Q: The target is a DUF768 domain-containing protein from Aquisalinus, possibly just one domain of it.

Target sequence: MSERASNFLADWIGKHVHQVPEGEREQKAEQLTEQCLEDARAQGIHADELNNATQTGLHHYILAELGGIELPPH

Starting minibinder: SYNLRLTVFQLLPDLWYVKIEVGIKEKYVDELADYAYERYGVRRDEPGIPEDLEPDIEVLRFYLPEKSKEDAIEKAYELGDVVEEFLEIIESR

This is the structural model for those sequences.
């Protein structure tokens, strides 16, 4: 796994991926995946490196993050 | 908020992740990681990626796997409590 790709992905996700309602997630995941691949390419990171930085591939990973559940303080 | 955010998400049917995000001064990042390990046996997963929200504040992220939603939620609060305990300690110094 490429350390550069992993670092880029974690940073990118933190800045651009925020939870959205279920009905919006598929379209949002598609948009964010394209944006992420474009931004990665601009920094010399190939799509294969980025997909391999996830267990499931980039699109599925972004989709999972979009459906995250933020927990309230207890 | 800049201090602590707890999220759980499902990547696969039997694989959930706890995501813990903490905004903390850069100088305390390694100390927080050590505190979590010494007190509760938790190691941070790399990468922790800085976000420059304030001049000396970074966002440290931990991703931890769990087998179920319920287990992920329980671990999130356990580790969130560890992080909050640390934050209280440094605020009292």
């Amino acid at each position: 796994m490429s350390e550069r790709a992993s670092n880029f992905l974690a940073d990118w996700i933190g800045k651009h991926v925020h939870q959205v309602p279920e009905g919006e997630r598929e379209q949002k995941a598609e948009q964010l995946t394209e944006q992420c691949l474009e931004d990665a390419r601009a920094q010399g990171i190939h799509a294969d490196e980025l997909n391999n930085a996830t267990q499931t591939g980039l699109h599925h990973y972004i989709l999972a993050e979009l459906g995250g559940i933020e927990l309230p303080p207890h | 908020s800049y201090n602590l955010r707890l999220t759980v998400f499902q990547l696969l049917p039997d694989l959930w992740y706890v995501k813990i995000e903490v905004g903390i001064k850069e100088k305390y990042v390694d100390e927080l990681a050590d505190y979590a390990y010494e007190r509760y046996g938790v190691r941070r997963d790399e990468p922790g990626i800085p976000e420059d929200l304030e001049p000396d504040i970074e966002v440290l992220r931990f991703y931890l796997p769990e087998k179920s939603k319920e287990d992920a939620i329980e671990k999130a609060y356990e580790l969130g409590d560890v992080v909050e305990e640390f934050l209280e300690i440094i605020e009292s110094r």

A: Every structure and binding outcome here comes from prediction, not measurement.

Q: In the first trial, what does R61S do to the predicted strength of the complex?

A: It weakens it greatly. Binder R61, on strand 3, only grazes the target's A10 and G14, and serine makes no lasting contact. Elsewhere, binder F9 loses target Y61 while a few new contacts form. Such light contacts hardly explain so large a drop. The starting design remains the reference, meaning the best so far.

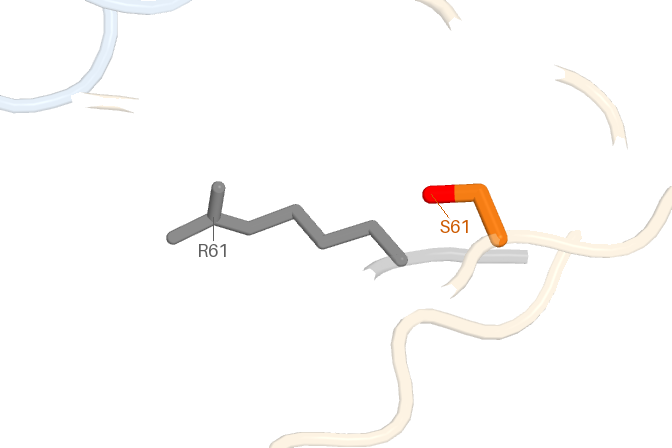
R61S, with the old binder laid onto the new pose, the old side chain gray and the new one orange; target residues would be blue, but none is close enough to draw. These views use one predicted model apiece and draw its polar contacts as dashes; the text goes by what most predictions agree on, which may be fewer bonds.

Q: Is F9M predicted to be a favourable change?

A: No, strongly unfavourable. Binder F9, on strand 1, lies against the target's Y61, A64 and E65. Methionine reaches the same three, and binder L11 even gains a backbone hydrogen bond to target H60. Perhaps a flat, rigid ring fits this helical surface better than a flexible chain. F9 stays.

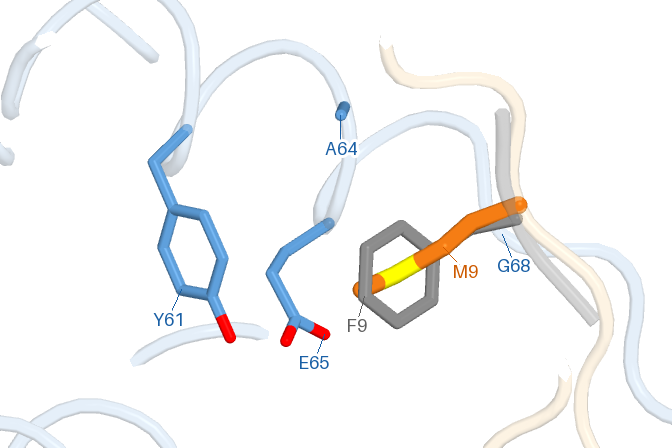
F9M beside target Y61, A64, E65 and G68.

Q: Should the K69F variant bind worse than the reference?

A: No, it should bind about the same. On the binder's helix 2, phenylalanine turns lysine's glancing touch on target I69 into proper packing. The hydrophobic pairing is reasonable but brings no evident benefit, so it is not kept.

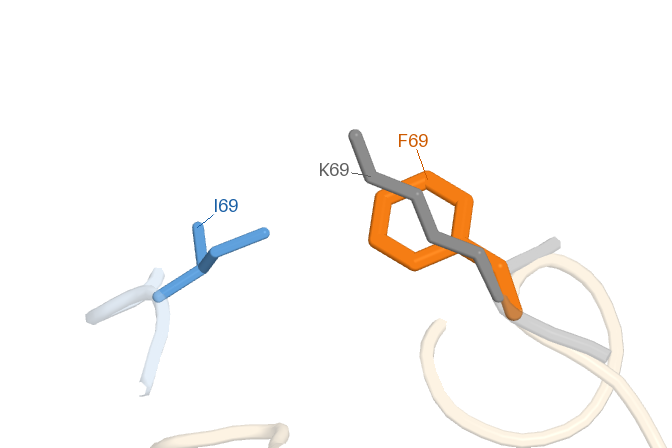
K69F beside target I69.

Q: What does T7V/V8I/K69E do to the modelled complex?

A: Nothing notable to its strength. On binder strand 1, V7 keeps target G68 but trades I69 for E70. I8 retains valine's packing and backbone hydrogen bond with target I69, as suits another strand-friendly, beta-branched residue. Binder E69 only brushes that same isoleucine, as lysine did. The reference stands.

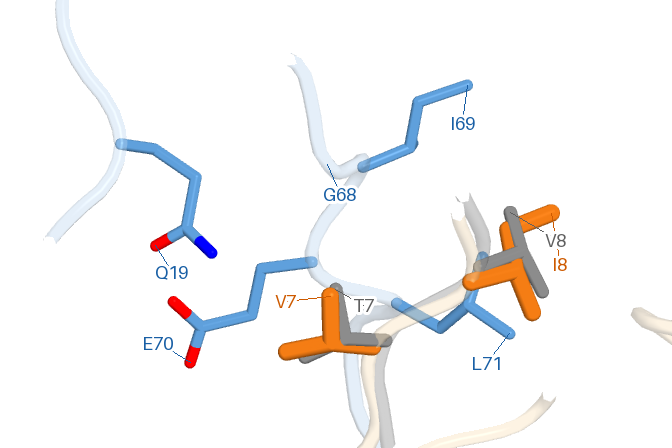
T7V and V8I with target Q19, G68, I69, E70 and L71.

Q: Is T7V/R44E/V59S favourable for predicted binding?

A: It is neutral. Binder V7 again touches target G68 and E70. Binder R5 again picks up a hydrogen bond to target Q19, though here it loses its packing against E70. Binder positions 44, in a loop, and 59, on strand 3, have no stable target contact before or after. None of the three is kept.

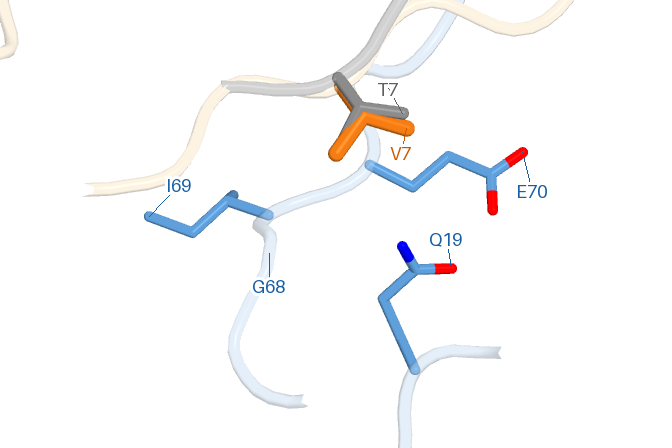
T7V with target Q19, G68, I69 and E70.

Q: Is K19L expected to bind worse than the reference?

A: Yes, far worse. Binder K19, on strand 2, forms a salt bridge with target E65, which uncharged leucine cannot do. The variant cannot be placed on the target with confidence, so its contacts are unknown, but the missing charge pair is a plausible cause. Lysine stays.

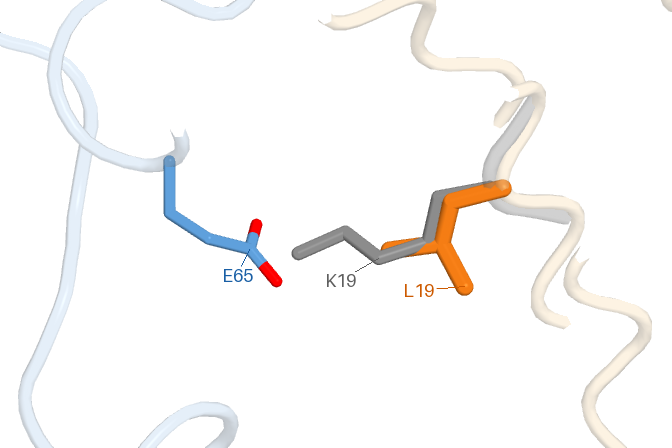
K19L and target E65, with the variant laid onto the earlier design's pose.

Q: How does I49E affect the predicted strength?

A: Hardly at all. Binder I49, in a loop, rests against the target's N7, A10 and D11, whereas glutamate merely skims D11. Losing that packing and bringing two acids together might seem costly, but this loop contact apparently contributes little at this stage. The reference is unchanged.

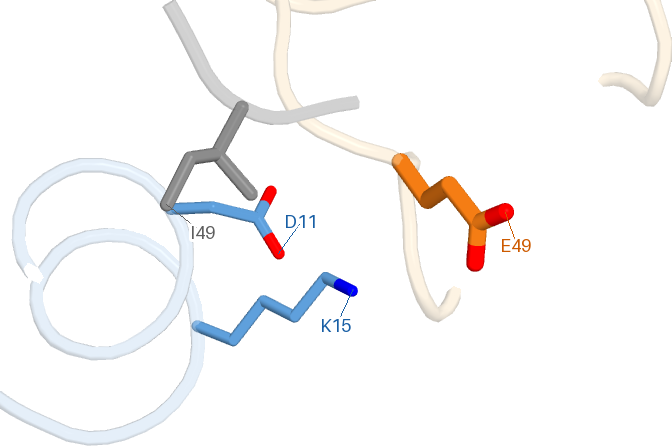
I49E near target D11 and K15, with the old binder laid onto the new pose.

Q: Do the predictions count E46G as favourable?

A: Yes. Binder E46, in the same loop, has no persistent target contact, and glycine just reaches target N7. Binder Y17 also gains a hydrogen bond to target Q55, but it did so with I49E, to no benefit. Glycine may let the loop settle closer to the target's helix. This variant becomes the reference.

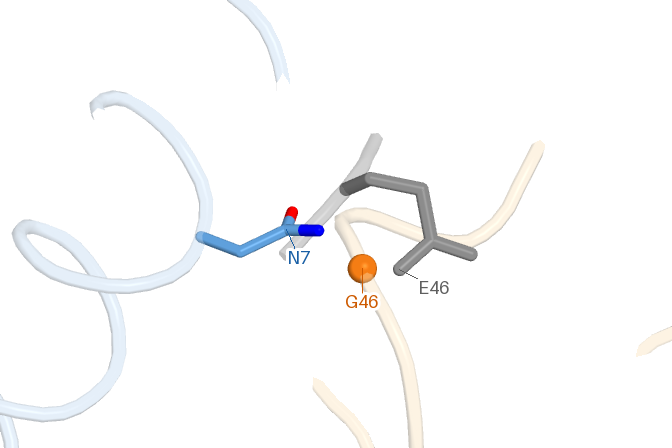
E46G near target N7, with the old binder laid onto the new pose.

Q: Should L6M/G23L/E66R bind worse than this reference?

A: No, it should bind better. On binder strand 1, M6 keeps leucine's backbone hydrogen bond and packing with target L71. Binder positions 23 and 66, on strands 2 and 3, stay clear of the target, and binder Y63 loses a hydrogen bond to target E65. The contacts don't explain the gain, and no single replacement can be credited. All three enter the reference.

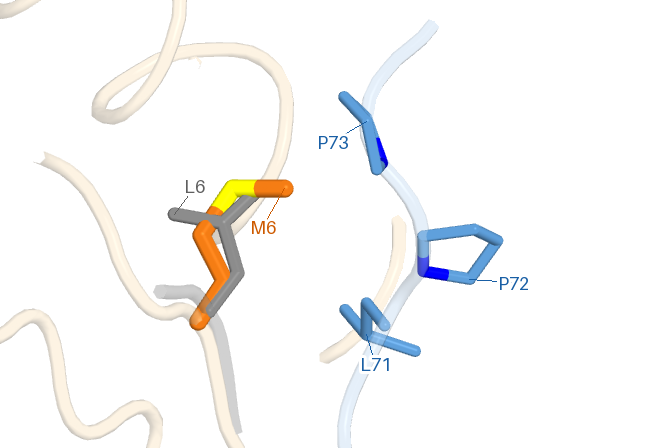
L6M beside target L71, P72 and P73.

Q: What does F9L/Y63F/K69R do to the computed strength?

A: It lowers it sharply. Binder L9 keeps only target E65, giving up Y61 and A64, and binder T7 and V8 lose their packing with target I69. On strand 3, binder F63 sits more firmly against target Y61 than tyrosine did, while binder R69, like lysine, scarcely meets target I69. Given F9M, the lost ring is the main suspect, though this trial doesn't isolate it. Nothing carries forward.

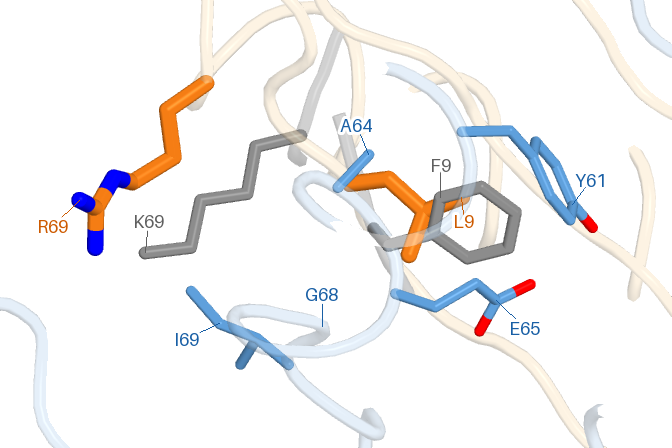
F9L and K69R with target Y61, A64, E65, G68 and I69.

Q: Is V8I alone a favourable change in the model?

A: Neither favourable nor harmful. Isoleucine preserves the backbone hydrogen bond and packing with target I69, although binder T7 loses that residue and binder I73 loses target L71. Backbone pairing seems to tolerate the extra carbon. The reference keeps valine.

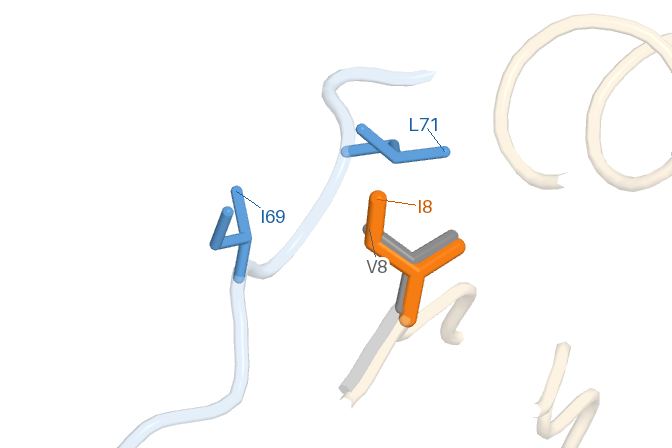
V8I beside target I69 and L71.

Q: Should F9M, now made on the current reference, bind worse than it?

A: Yes, far worse again. Methionine still touches the target's Y61, A64 and E65, and binder L11 again gains contacts with target H60 and A64. Reaching the same neighbours apparently cannot substitute for the ring's shape, and F9 is retained.

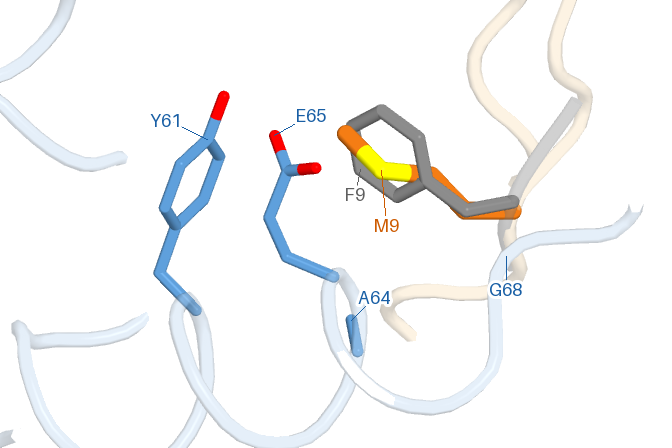
F9M with target Y61, A64, E65 and G68.

Q: What happens to the predicted strength with T7V/V8I/L11E?

A: It falls steeply. Binder V7 and I8 behave as before. Further along strand 1, E11 keeps leucine's contacts with the target's Q55, T56 and Y61 and adds hydrogen bonds to T56, while binder D81 loses one to target H74. Because the other two replacements appeared in neutral trials, L11E is the likely cause: those bonds may not repay the cost of partly burying a charge. The reference holds.

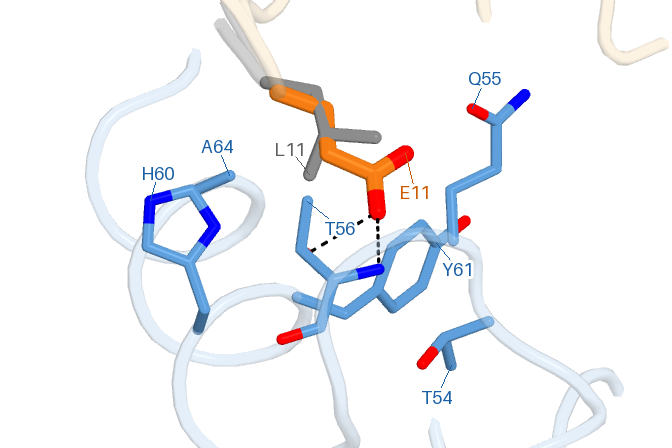
L11E among target T54, Q55, T56, H60, Y61 and A64.

Q: Is D45Q predicted to favour binding?

A: Yes. Binder D45, in the loop, has no regular target contact, but glutamine hydrogen-bonds to the target's S6 and N7 and lies against A10. The backbones of binder G46 and G48 also bond to target N7 and D11, respectively. Some contacts go, including a salt bridge from binder D52 to target K15. The longer, neutral amide seems to anchor the loop on this polar helix, and it joins the reference.

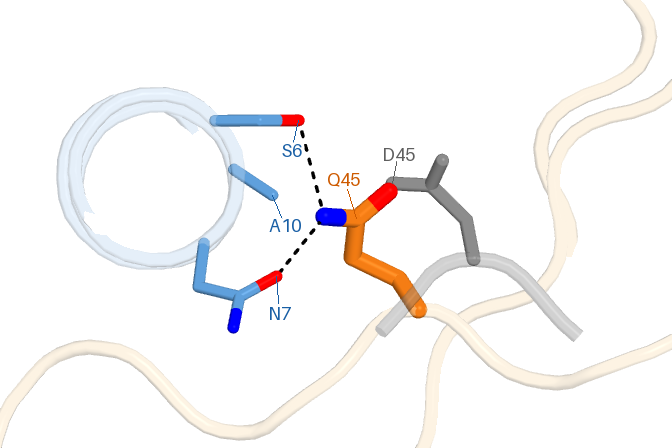
D45Q with target S6, N7 and A10.

Q: Should L11M bind worse than the reference?

A: Yes, much worse. Methionine keeps leucine's contacts with target T56 and Y61, adding A64 and a backbone hydrogen bond to H60. Meanwhile binder Q45 loses target S6, and binder I49 loses target W12. With both methionine and glutamate faring poorly, leucine's branched shape may matter as well as its hydrophobicity. L11 stays.

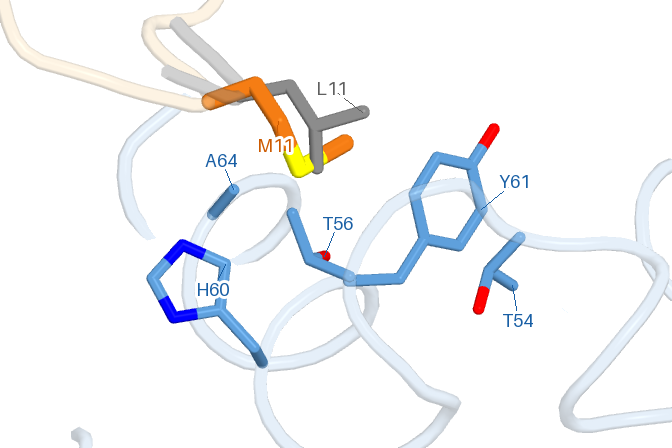
L11M among target T54, T56, H60, Y61 and A64.

Q: What does K19Y do to the modelled strength?

A: It weakens it severely. The salt bridge to target E65 disappears, and tyrosine makes only faint contact with target G14. Binder F9 also loses target Y61, and binder R5 and Q45 each lose a hydrogen bond. Together with K19L, this suggests that the position needs its positive charge, so lysine remains.

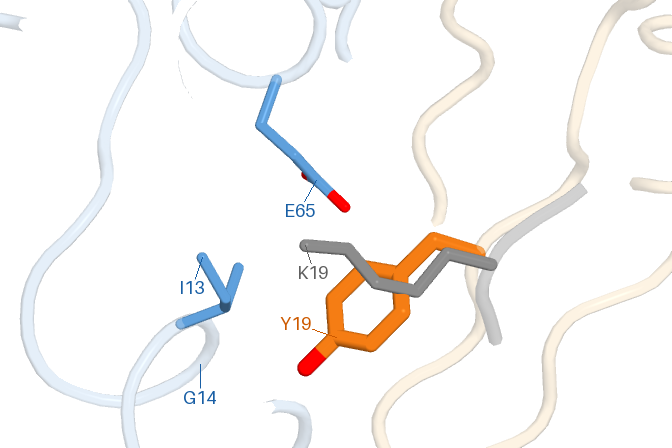
K19Y with target I13, G14 and E65.

Q: Is G46W favourable in the predictions?

A: No, unfavourable. Tryptophan leans on target N7 in place of glycine's backbone hydrogen bond, and neighbouring binder Q45 loses its hold on target S6, N7 and A10. Glycine outperforms both glutamate and tryptophan here, probably because the loop needs room or flexibility to approach the helix. G46 stays.

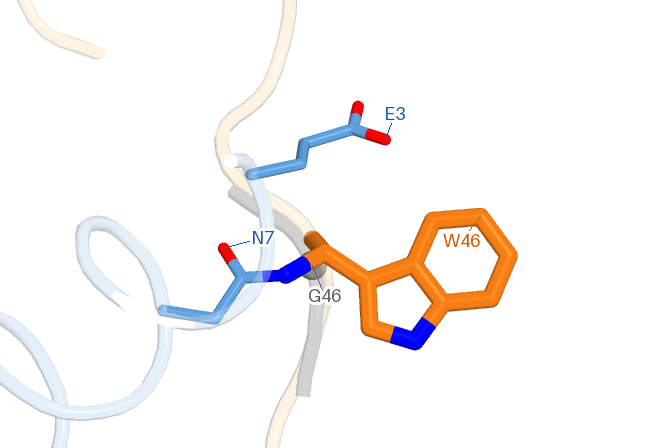
G46W near target E3 and N7.

Q: Is Y77F expected to bind worse than the reference?

A: Yes, worse. On binder helix 2, either ring nestles against the target's L71 and H74, but phenylalanine lacks the hydroxyl that hydrogen-bonds to the backbone of target P72. Binder Q45 also loses its bond to target S6. The hydroxyl probably helps secure the target's tail, and tyrosine is kept.

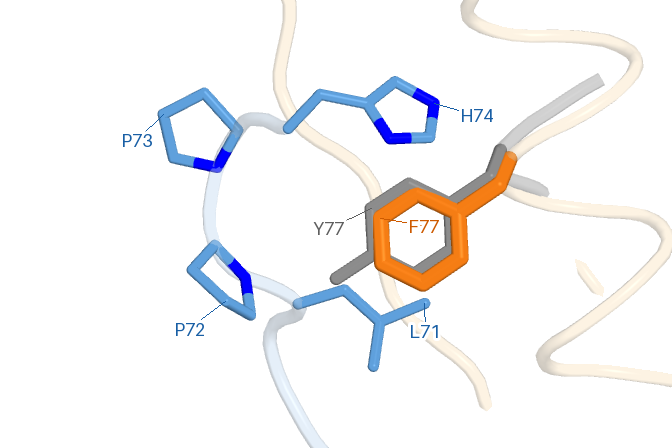
Y77F with target L71, P72, P73 and H74.

Q: Which design is best overall?

A: The one carrying L6M/G23L/D45Q/E46G/E66R. It is predicted to bind far better than the starting design, with a confidently modelled interface.

Final sequence: SYNLRMTVFQLLPDLWYVKIEVLIKEKYVDELADYAYERYGVRRQGPGIPEDLEPDIEVLRFYLPRKSKEDAIEKAYELGDVVEEFLEIIESR

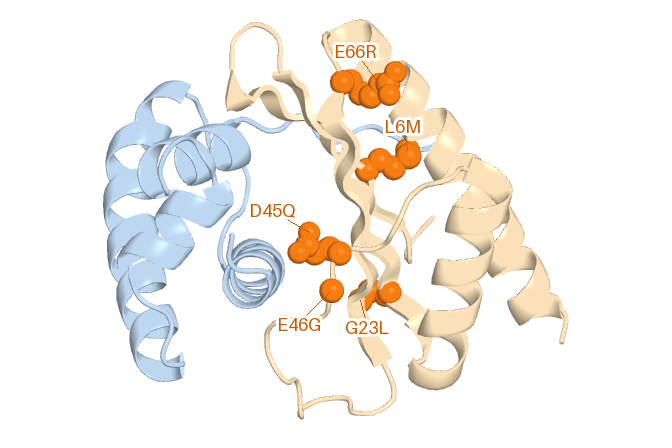
The whole final complex, with the target pale blue, the binder pale orange and side chains that differ from the start as orange spheres.

Q: What does this target want from a binder?

A: The predictions favour an edge strand that pairs with the target's tail, with hydrophobic binder residues 6 and 8 bonding to the backbones of target L71 and I69. Beside it, binder R5 forms a salt bridge with target E70, and Y77 offers a ring to target L71 and H74 and a hydroxyl to P72.

Around the target's Y61 helix, they favour binder F9's aromatic ring, leucine at 11 against target T56 and Y61, and a positive K19 opposite target E65. Along the target's first helix, they favour binder Q45's amide for S6 and N7, glycine at 46, and R61, which in the final design forms a salt bridge with target D11.

Binder positions 7, 8 and 69 appear tolerant of the replacements seen in neutral trials. The predictions argue against losing the ring at binder position 9, the charge at 19 or the hydroxyl at 77, and against methionine or probably glutamate at 11, bulk at 46 and serine at 61, even when a variant shows extra contacts.